Substitutions in a minibinder against a clostridial L-rhamnose mutarotase

The target was L-rhamnose mutarotase from Clostridia.

Target sequence: MERVAFRLKLRPGKKEEYKKMHDEIWPEMLAVLAEAKISNYTIWCSGDDLFGYYEVPDRNHSNRVLASSPVIARWNEVMANIYYPDIDPETGTVREMELMFKYNLTE

Starting binder sequence: SKEEEIEEELKELFMRHRNVMRFLEKEIKTSEEDGDPPEEIEHLKQNRAEVMQHFRRRLAAILAQ

Modelled complex:
């Protein structure tokens, strides 16, 4: 299982709108997450900083699904006035954070 | 064939580039119109520059095949 983390910045005053969009997330968006095989997806907020985490069996597959999805493109258009994007040129999707520590009880 | 593989790589490159650039250009325009903090606008512009530089490098690499 591969692990992905990312950080994004909210536009000023948009935290509640961001939360509402996710509480009322489009069923089409849930279908895209399933197609990408994304699991254990959480998004956290501190001040204007957003931190996301999810797991996938294959990051190349998930990035291809996300980068080519017309549903994601529509979602991004709606979300454009809520947060600032940070695009990885190699994948066309959100820039990922570097993994700095992992702990496994069975290792 | 090699020509078909090059054509497919180019198609994918241009489609992704168009989508990302459209998104980033809209974000920059919105931020400038709203008078957002200069550092946020600068970060968006740097991201646009990175995407453009990647496109140019990928295009050159594909055509050199």
């Amino acid at each position: 299982m591969e692990r992905v983390a990312f950080r994004l910045k909210l536009r000023p005053g948009k935290k509640e709108e961001y939360k509402k969009m996710h509480d009322e997330i489009w069923p089409e968006m849930l279908a895209v997450l399933a197609e990408a095989k994304i699991s254990n997806y959480t998004i956290w907020c501190s001040g204007d900083d957003l931190f996301g985490y999810y797991e996938v069996p294959d990051r190349n597959h998930s990035n291809r699904v996300l980068a080519s999805s017309p549903v994601i493109a529509r979602w991004n258009e709606v979300m454009a006035n809520i947060y600032y994007p940070d695009i990885d040129p190699e994948t066309g999707t959100v820039r990922e954070m570097e993994l700095m520590f992992k702990y496994n009880l069975t290792e | 064939s090699k020509e078909e593989e090059i054509e497919e790589e180019l198609k994918e490159l241009f489609m992704r580039h168009r989508n990302v650039m459209r998104f980033l250009e809209k974000e920059i325009k919105t931020s400038e119109e709203d008078g957002d903090p200069p550092e946020e606008i600068e970060h968006l512009k740097q991201n646009r520059a990175e995407v453009m530089q990647h496109f140019r490098r990928r295009l050159a690499a594909i055509l050199a095949q």

All structures and binding changes described here came from a computational model's assessment of each variant, and none was measured.

Design 1 introduced Phe23→Tyr into helix 1 of the binder and was predicted to improve binding. Both rings lay against target Asn76, Pro85 and Ile87, and elsewhere binder Asn47 lost contact with target Asp86. The added hydroxyl had no evident partner in this structure, so the contacts did not explain the gain. Design 1 became the running best.

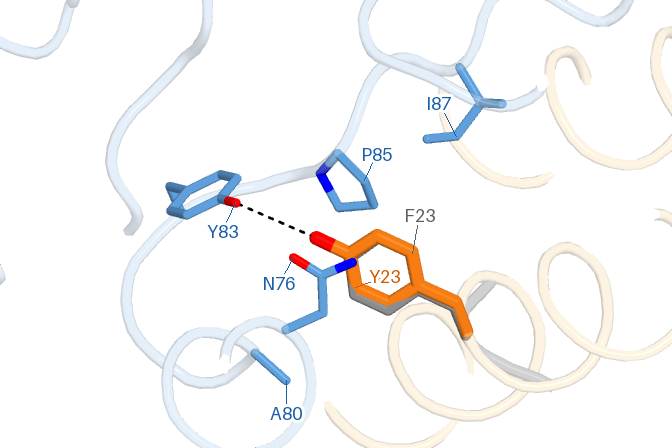
Phe23→Tyr, with the old side chain in gray, the new one in orange, and target Asn76, Ala80, Tyr83, Pro85 and Ile87 in blue. The close-ups each come from a single predicted structure, whose polar contacts are dashed; only those that persist from model to model count as bonds in the text.

Design 2 carried Leu44→Tyr/Val51→Tyr in helix 2 and was computed to be strongly unfavorable. Leu44 had rested on target Tyr84 and Pro85, and Val51 on target Pro89, but the variant could not be placed reliably on the target. Larger rings may not have fitted between the helix and this target loop, although neither substitution was tested alone. Both were discarded.

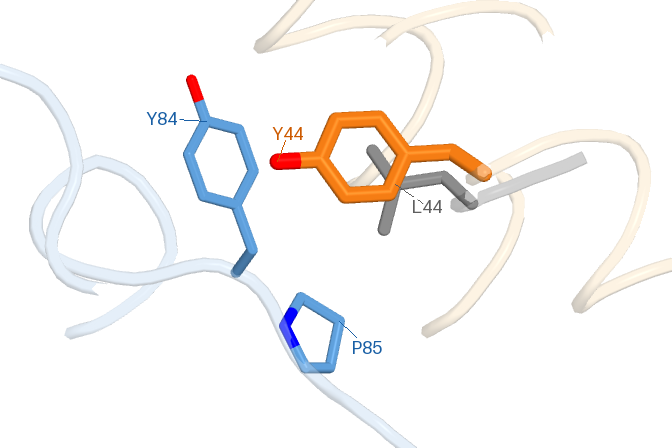
Leu44→Tyr near target Tyr84 and Pro85, with the variant superimposed on the earlier design's pose.

With Glu12→Asp/Lys26→Arg in helix 1, design 3 left predicted affinity about the same. Neither acid at position 12 held a stable contact with the target. Lys26 had only grazed target Glu77 and Ala80, whereas the arginine formed a salt bridge with Glu77, and binder Arg16 lost contact with target Gly92. The new ion pair brought no net benefit, perhaps because surface charges are already well solvated. Design 1 was retained.

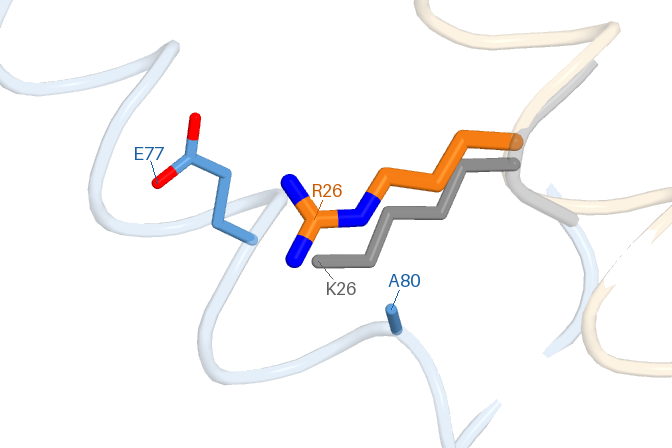
Lys26→Arg beside target Glu77 and Ala80.

In design 4, Arg16→Leu/Leu24→Met was predicted to impair binding severely. Arg16, in helix 1, had donated a hydrogen bond to the backbone of target Glu90 and lain along Thr91 and Gly92. Leucine, whose side chain cannot form that bond, touched target Ala67 instead. Residue 24 shifted from target Pro85 to Ile87, while binder Val20 lost Ile87 and binder Glu40 lost target Tyr84. New contacts with target Glu77 and Ala80 did not compensate. Disturbed packing along the target loop was a plausible cause, and the pair was rejected.

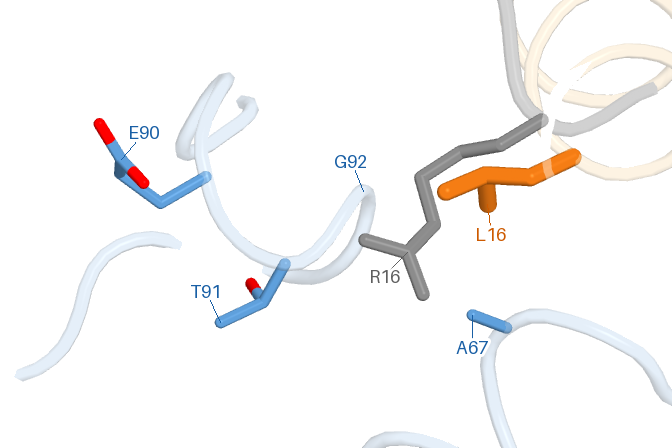
Arg16→Leu with target Ala67, Glu90, Thr91 and Gly92.

Design 5, Arg56→Glu, was computed to be neutral. This helix 2 position made no persistent target contact with either side chain, which probably explained why even a charge reversal mattered so little. Design 1 remained the running best.

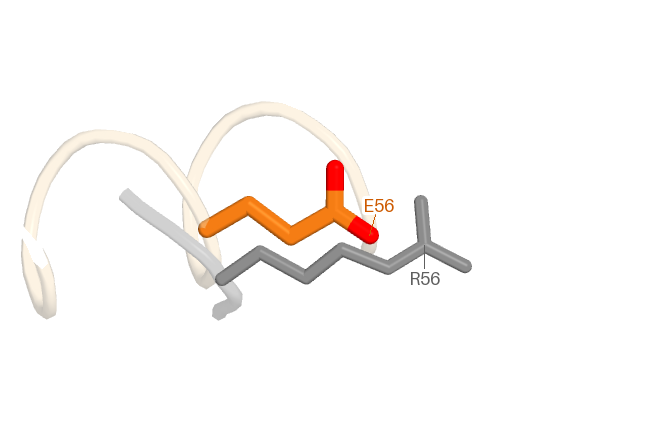
Arg56→Glu, with no target residue near enough to be drawn.

Design 6 combined Glu27→Ala/Val51→Gly and was more likely to bind, by the model. In helix 1, Ala27 gave up the glutamate's salt bridge with target Arg11 and its contact with Ala80, but kept the backbone hydrogen bond to Arg11 and the contact with Pro85. In helix 2, Gly51 only brushed target Pro89, and binder Leu44 left target Tyr84 and Pro85. Meanwhile, binder Met15 reached target Ser68, Arg16 reached target Ala67, and Asn19 formed a hydrogen bond to the Ala67 backbone. Removing bulk may have let helix 1 settle against more of the target, though the contributions of the two substitutions could not be separated. Design 6 became the running best, carrying Tyr23, Ala27 and Gly51.

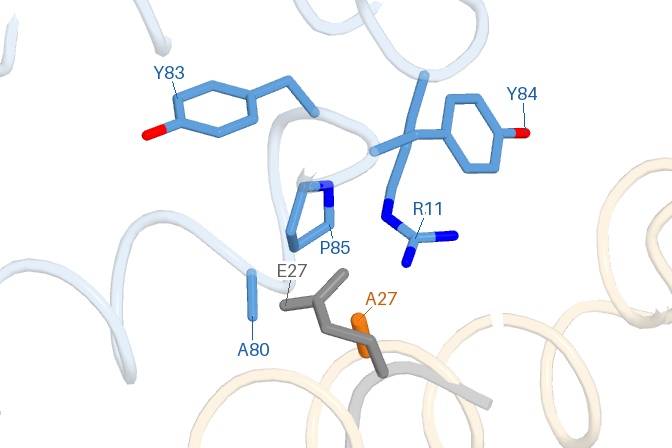
Glu27→Ala with target Arg11, Ala80, Tyr83, Tyr84 and Pro85.

Design 7 tested Asn47→His in helix 2, and predicted affinity decreased. Histidine preserved the asparagine's hydrogen bond to the backbone of target Ile87 and added contact with Asp86. However, binder Glu50 lost target Pro89 and its salt bridge with Arg95, and binder Tyr23 lost a hydrogen bond to target Tyr83 that was present in design 6. The ring may have kept its own contacts at the expense of the surrounding fit. Asn47 was retained.

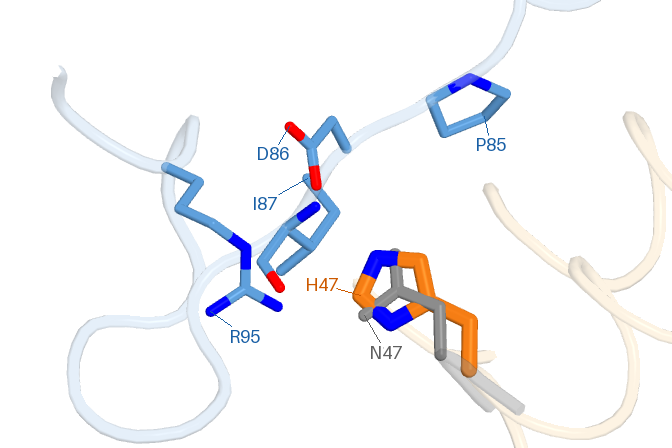
Asn47→His with target Pro85, Asp86, Ile87 and Arg95.

In design 8, Arg22→Asn/Tyr23→Trp was predicted to be tolerated, without net gain. The indole retained target Asn76, Pro85 and Ile87, lay against Tyr83 and Val94, and formed a hydrogen bond to the Asn76 backbone. Its neighbor in helix 1, the short, neutral Asn22, lost the salt bridge with target Glu77. The effects may have cancelled or both been small, but the site appeared to have room for a larger aromatic ring. The pair was not carried forward.

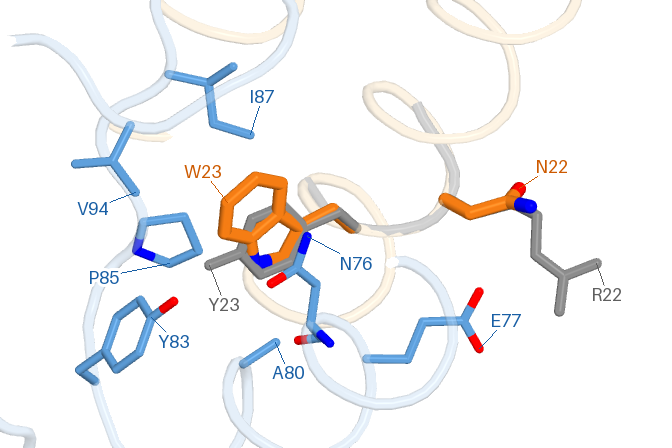
Arg22→Asn/Tyr23→Trp with target residues including Asn76, Glu77, Tyr83, Ile87 and Val94.

Design 9 placed Glu40→Leu/Asn47→Trp in helix 2 and was predicted to be highly damaging. Residue 40 still touched target Tyr84. Trp47, however, lay on target Pro85 and Asp86 and lost Ile87, including the backbone hydrogen bond. The polar links from binder Tyr23, Glu50 and His54 to target Tyr83, Arg95 and Glu90, respectively, also disappeared. The resemblance to design 7 suggested that position 47 accommodated rings poorly, although Leu40 may have contributed. Design 6 was retained.

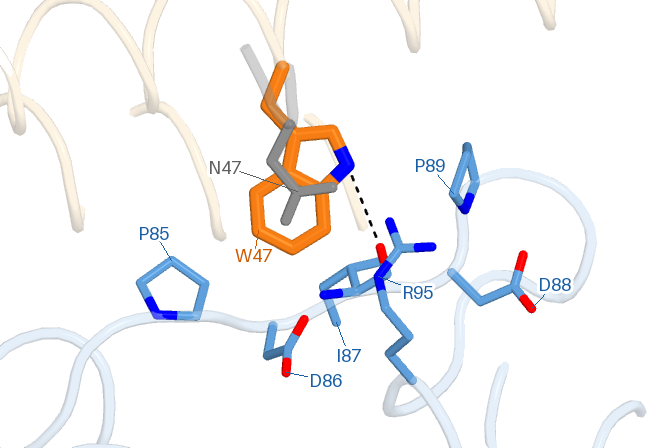
Asn47→Trp with target Pro85 through Pro89 and Arg95.

Design 10, Met15→Ala/Arg16→Pro, was about as likely to bind as the running best, by the model. Ala15 scarcely reached target Ala67 and Ser68, and Pro16 kept Ala67 but lost Gly92 and the hydrogen bond to Glu90. Binder Arg22 lost its salt bridge, while Asn19 and Leu24 gained contacts with target Ala73 and Pro85, possibly offsetting the losses. Arg16 thus appeared dispensable in this background, a caution against blaming design 4 on its loss alone. Neither substitution was kept.

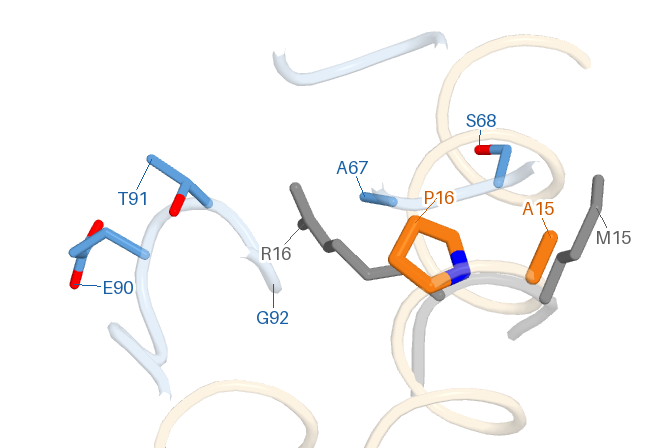
Met15→Ala/Arg16→Pro with target Ala67, Ser68, Glu90, Thr91 and Gly92.

The Arg22→Asn/Asn47→Val pair of design 11 was computed to be unfavorable. Asn22 again gave up the salt bridge with target Glu77. Val47 still touched target Ile87, but its nonpolar side chain could not bond to the backbone there. Binder Glu50 also lost target Pro89, and His54 lost its hydrogen bond to target Glu90. Because Asn22 had been tolerated in design 8, albeit beside Trp23, valine was the likelier cause. The pair was discarded.

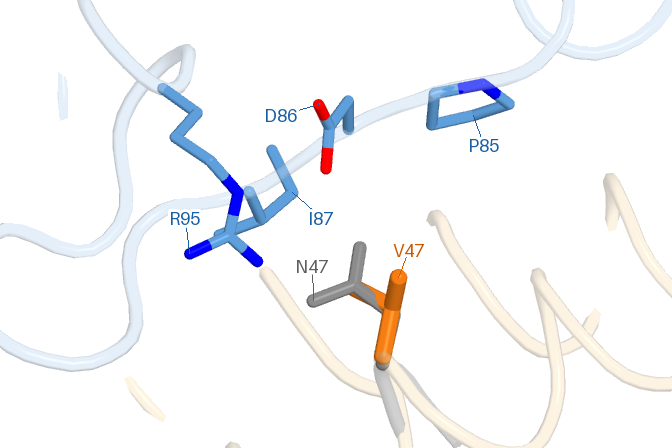
Asn47→Val with target Pro85, Asp86, Ile87 and Arg95.

Design 12 introduced Thr30→Ile/His54→Val, and predicted affinity was essentially unchanged. In helix 1, Ile30 exchanged a hydrogen bond to target Asn81 for contact with Ala80. In helix 2, Val54 stayed against target Pro89 and Glu90 without the histidine's hydrogen bonds, and binder Arg58 formed a salt bridge with Glu90. The new contacts may have made up for the lost bonds. Design 6 remained the running best.

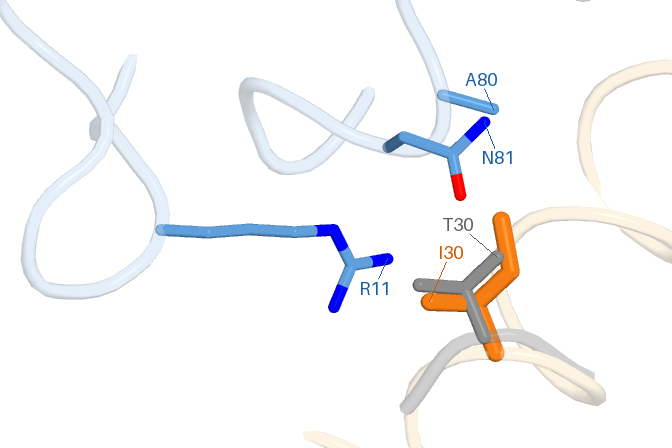
Thr30→Ile with target Arg11, Ala80 and Asn81.

Arg57→Met, in design 13, was computed to have no appreciable effect. The arginine, late in helix 2, had only skimmed target Glu90, and methionine found no lasting partner, consistent with a position at the margin of the interface. It was not adopted.

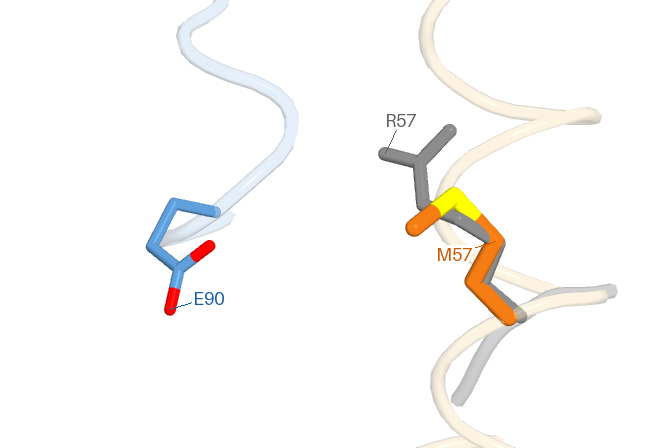
Arg57→Met near target Glu90.

Design 14 carried Glu12→Asp/Met15→Lys and was predicted to leave binding about the same. In the running best, Glu12 formed a salt bridge with target Arg64, which the shorter aspartate hardly reached. Lys15 lay against target Ser68 as methionine had, presumably through its long aliphatic segment. This end of helix 1 seemed permissive, and design 6 was retained.

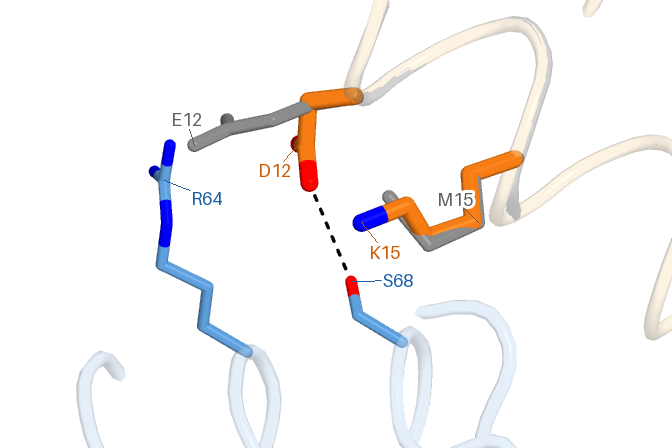
Glu12→Asp/Met15→Lys with target Arg64 and Ser68.

With Glu12→Ile/Asp36→Leu, design 15 was much less likely to bind, by the model. Asp36, in the loop between the binder's helices, had formed a salt bridge with target Arg11 and a hydrogen bond to Tyr84. Leucine touched both residues and target Pro12 but could supply neither polar interaction. Ile12 lost the salt bridge with target Arg64. Since that loss had been tolerated in design 14, removal of the Asp36 carboxylate was the more probable cause, though it was not isolated. Both substitutions were rejected.

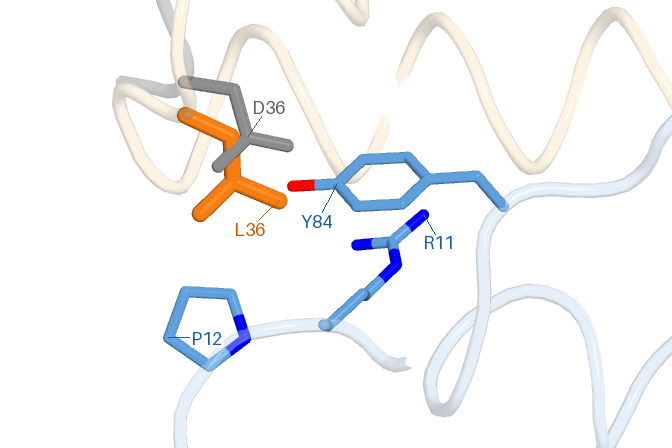
Asp36→Leu with target Arg11, Pro12 and Tyr84.

In design 16, Met15→Ile/Tyr23→Phe was predicted to be advantageous. Ile15 maintained the contact with target Ser68. Phe23 lost the hydrogen bond to target Tyr83 but nestled against that residue as well as Asn76, Ala80, Pro85 and Ile87. Binder Leu24 gained target Pro85 and Ile87, while His54 lost its hydrogen bond to target Glu90. Better nonpolar packing may have accounted for the gain. Because the opposite exchange at position 23 had helped in design 1, either the preference depended on the background or Ile15 supplied the benefit. Design 16 became the running best.

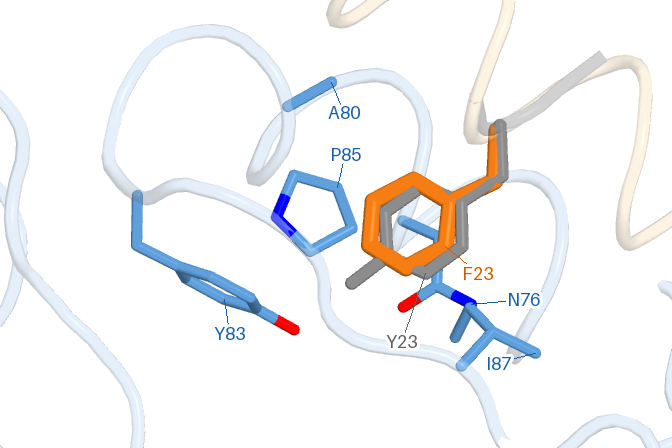
Tyr23→Phe with target Asn76, Ala80, Tyr83, Pro85 and Ile87.

Design 17 added Leu24→Phe/Lys26→Gly, and predicted affinity decreased sharply. Leu24 had fitted against target Pro85 and Ile87, and Lys26 against target Ala80, but no dependable binding arrangement emerged for the variant. Phenylalanine may have crowded the target loop, or glycine may have destabilized helix 1; there were no reliable contacts to distinguish these possibilities. The pair was discarded.

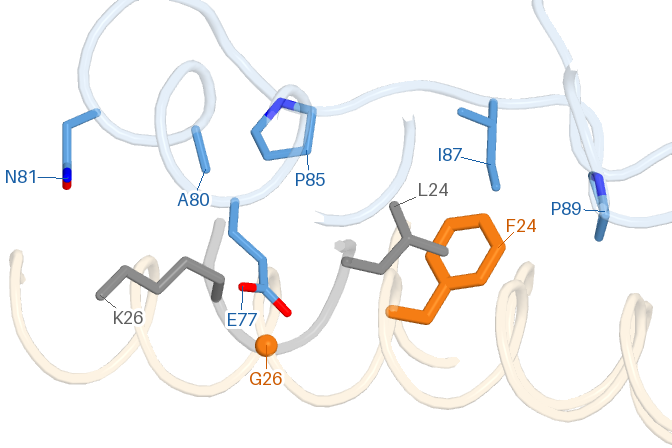
Leu24→Phe/Lys26→Gly with target Glu77, Ala80, Asn81, Pro85, Ile87 and Pro89.

Design 16 was the best overall, with a confidently modelled interface and much better predicted binding than the starting binder. It differed from the start by Met15→Ile/Glu27→Ala/Val51→Gly, position 23 having returned to phenylalanine.

Final binder sequence: SKEEEIEEELKELFIRHRNVMRFLEKAIKTSEEDGDPPEEIEHLKQNRAEGMQHFRRRLAAILAQ

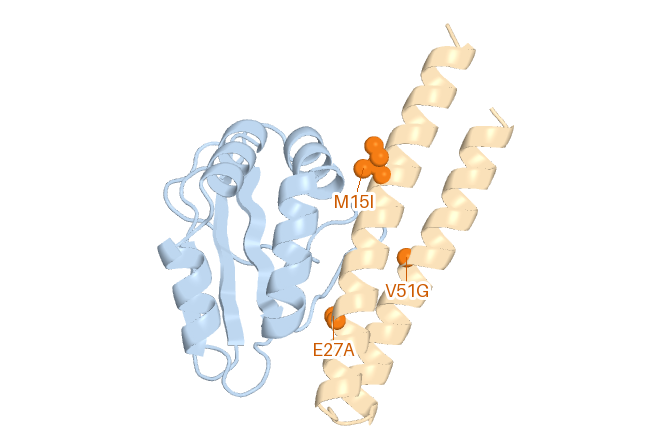
The final complex, with the target in pale blue, the binder in pale orange, and side chains that differ from the start as orange spheres.

Overall, the predictions favored a binder with a nonpolar center over target Pro85 and Ile87, formed by Val20, Leu24 and an aromatic residue at position 23, where phenylalanine, tyrosine and tryptophan were all accommodated. Around this center they favored Asp36, whose carboxylate engaged target Arg11 and Tyr84, and Asn47, whose compact amide bonded to the backbone of target Ile87. Small residues at binder positions 27 and 51 were favored as a pair, together with contacts from positions 15, 16 and 19 to target Ala67 and Ser68. Binder positions 15, 30, 54, 56 and 57 accepted different chemistry, and the salt bridges to target Arg64 and Glu77 appeared optional. The predictions argued against a ring or a nonpolar side chain at binder position 47. On the evidence of paired substitutions only, they also argued against leucine at 36, leucine at 16 with methionine at 24, tyrosines at 44 and 51, and phenylalanine at 24 with glycine at 26.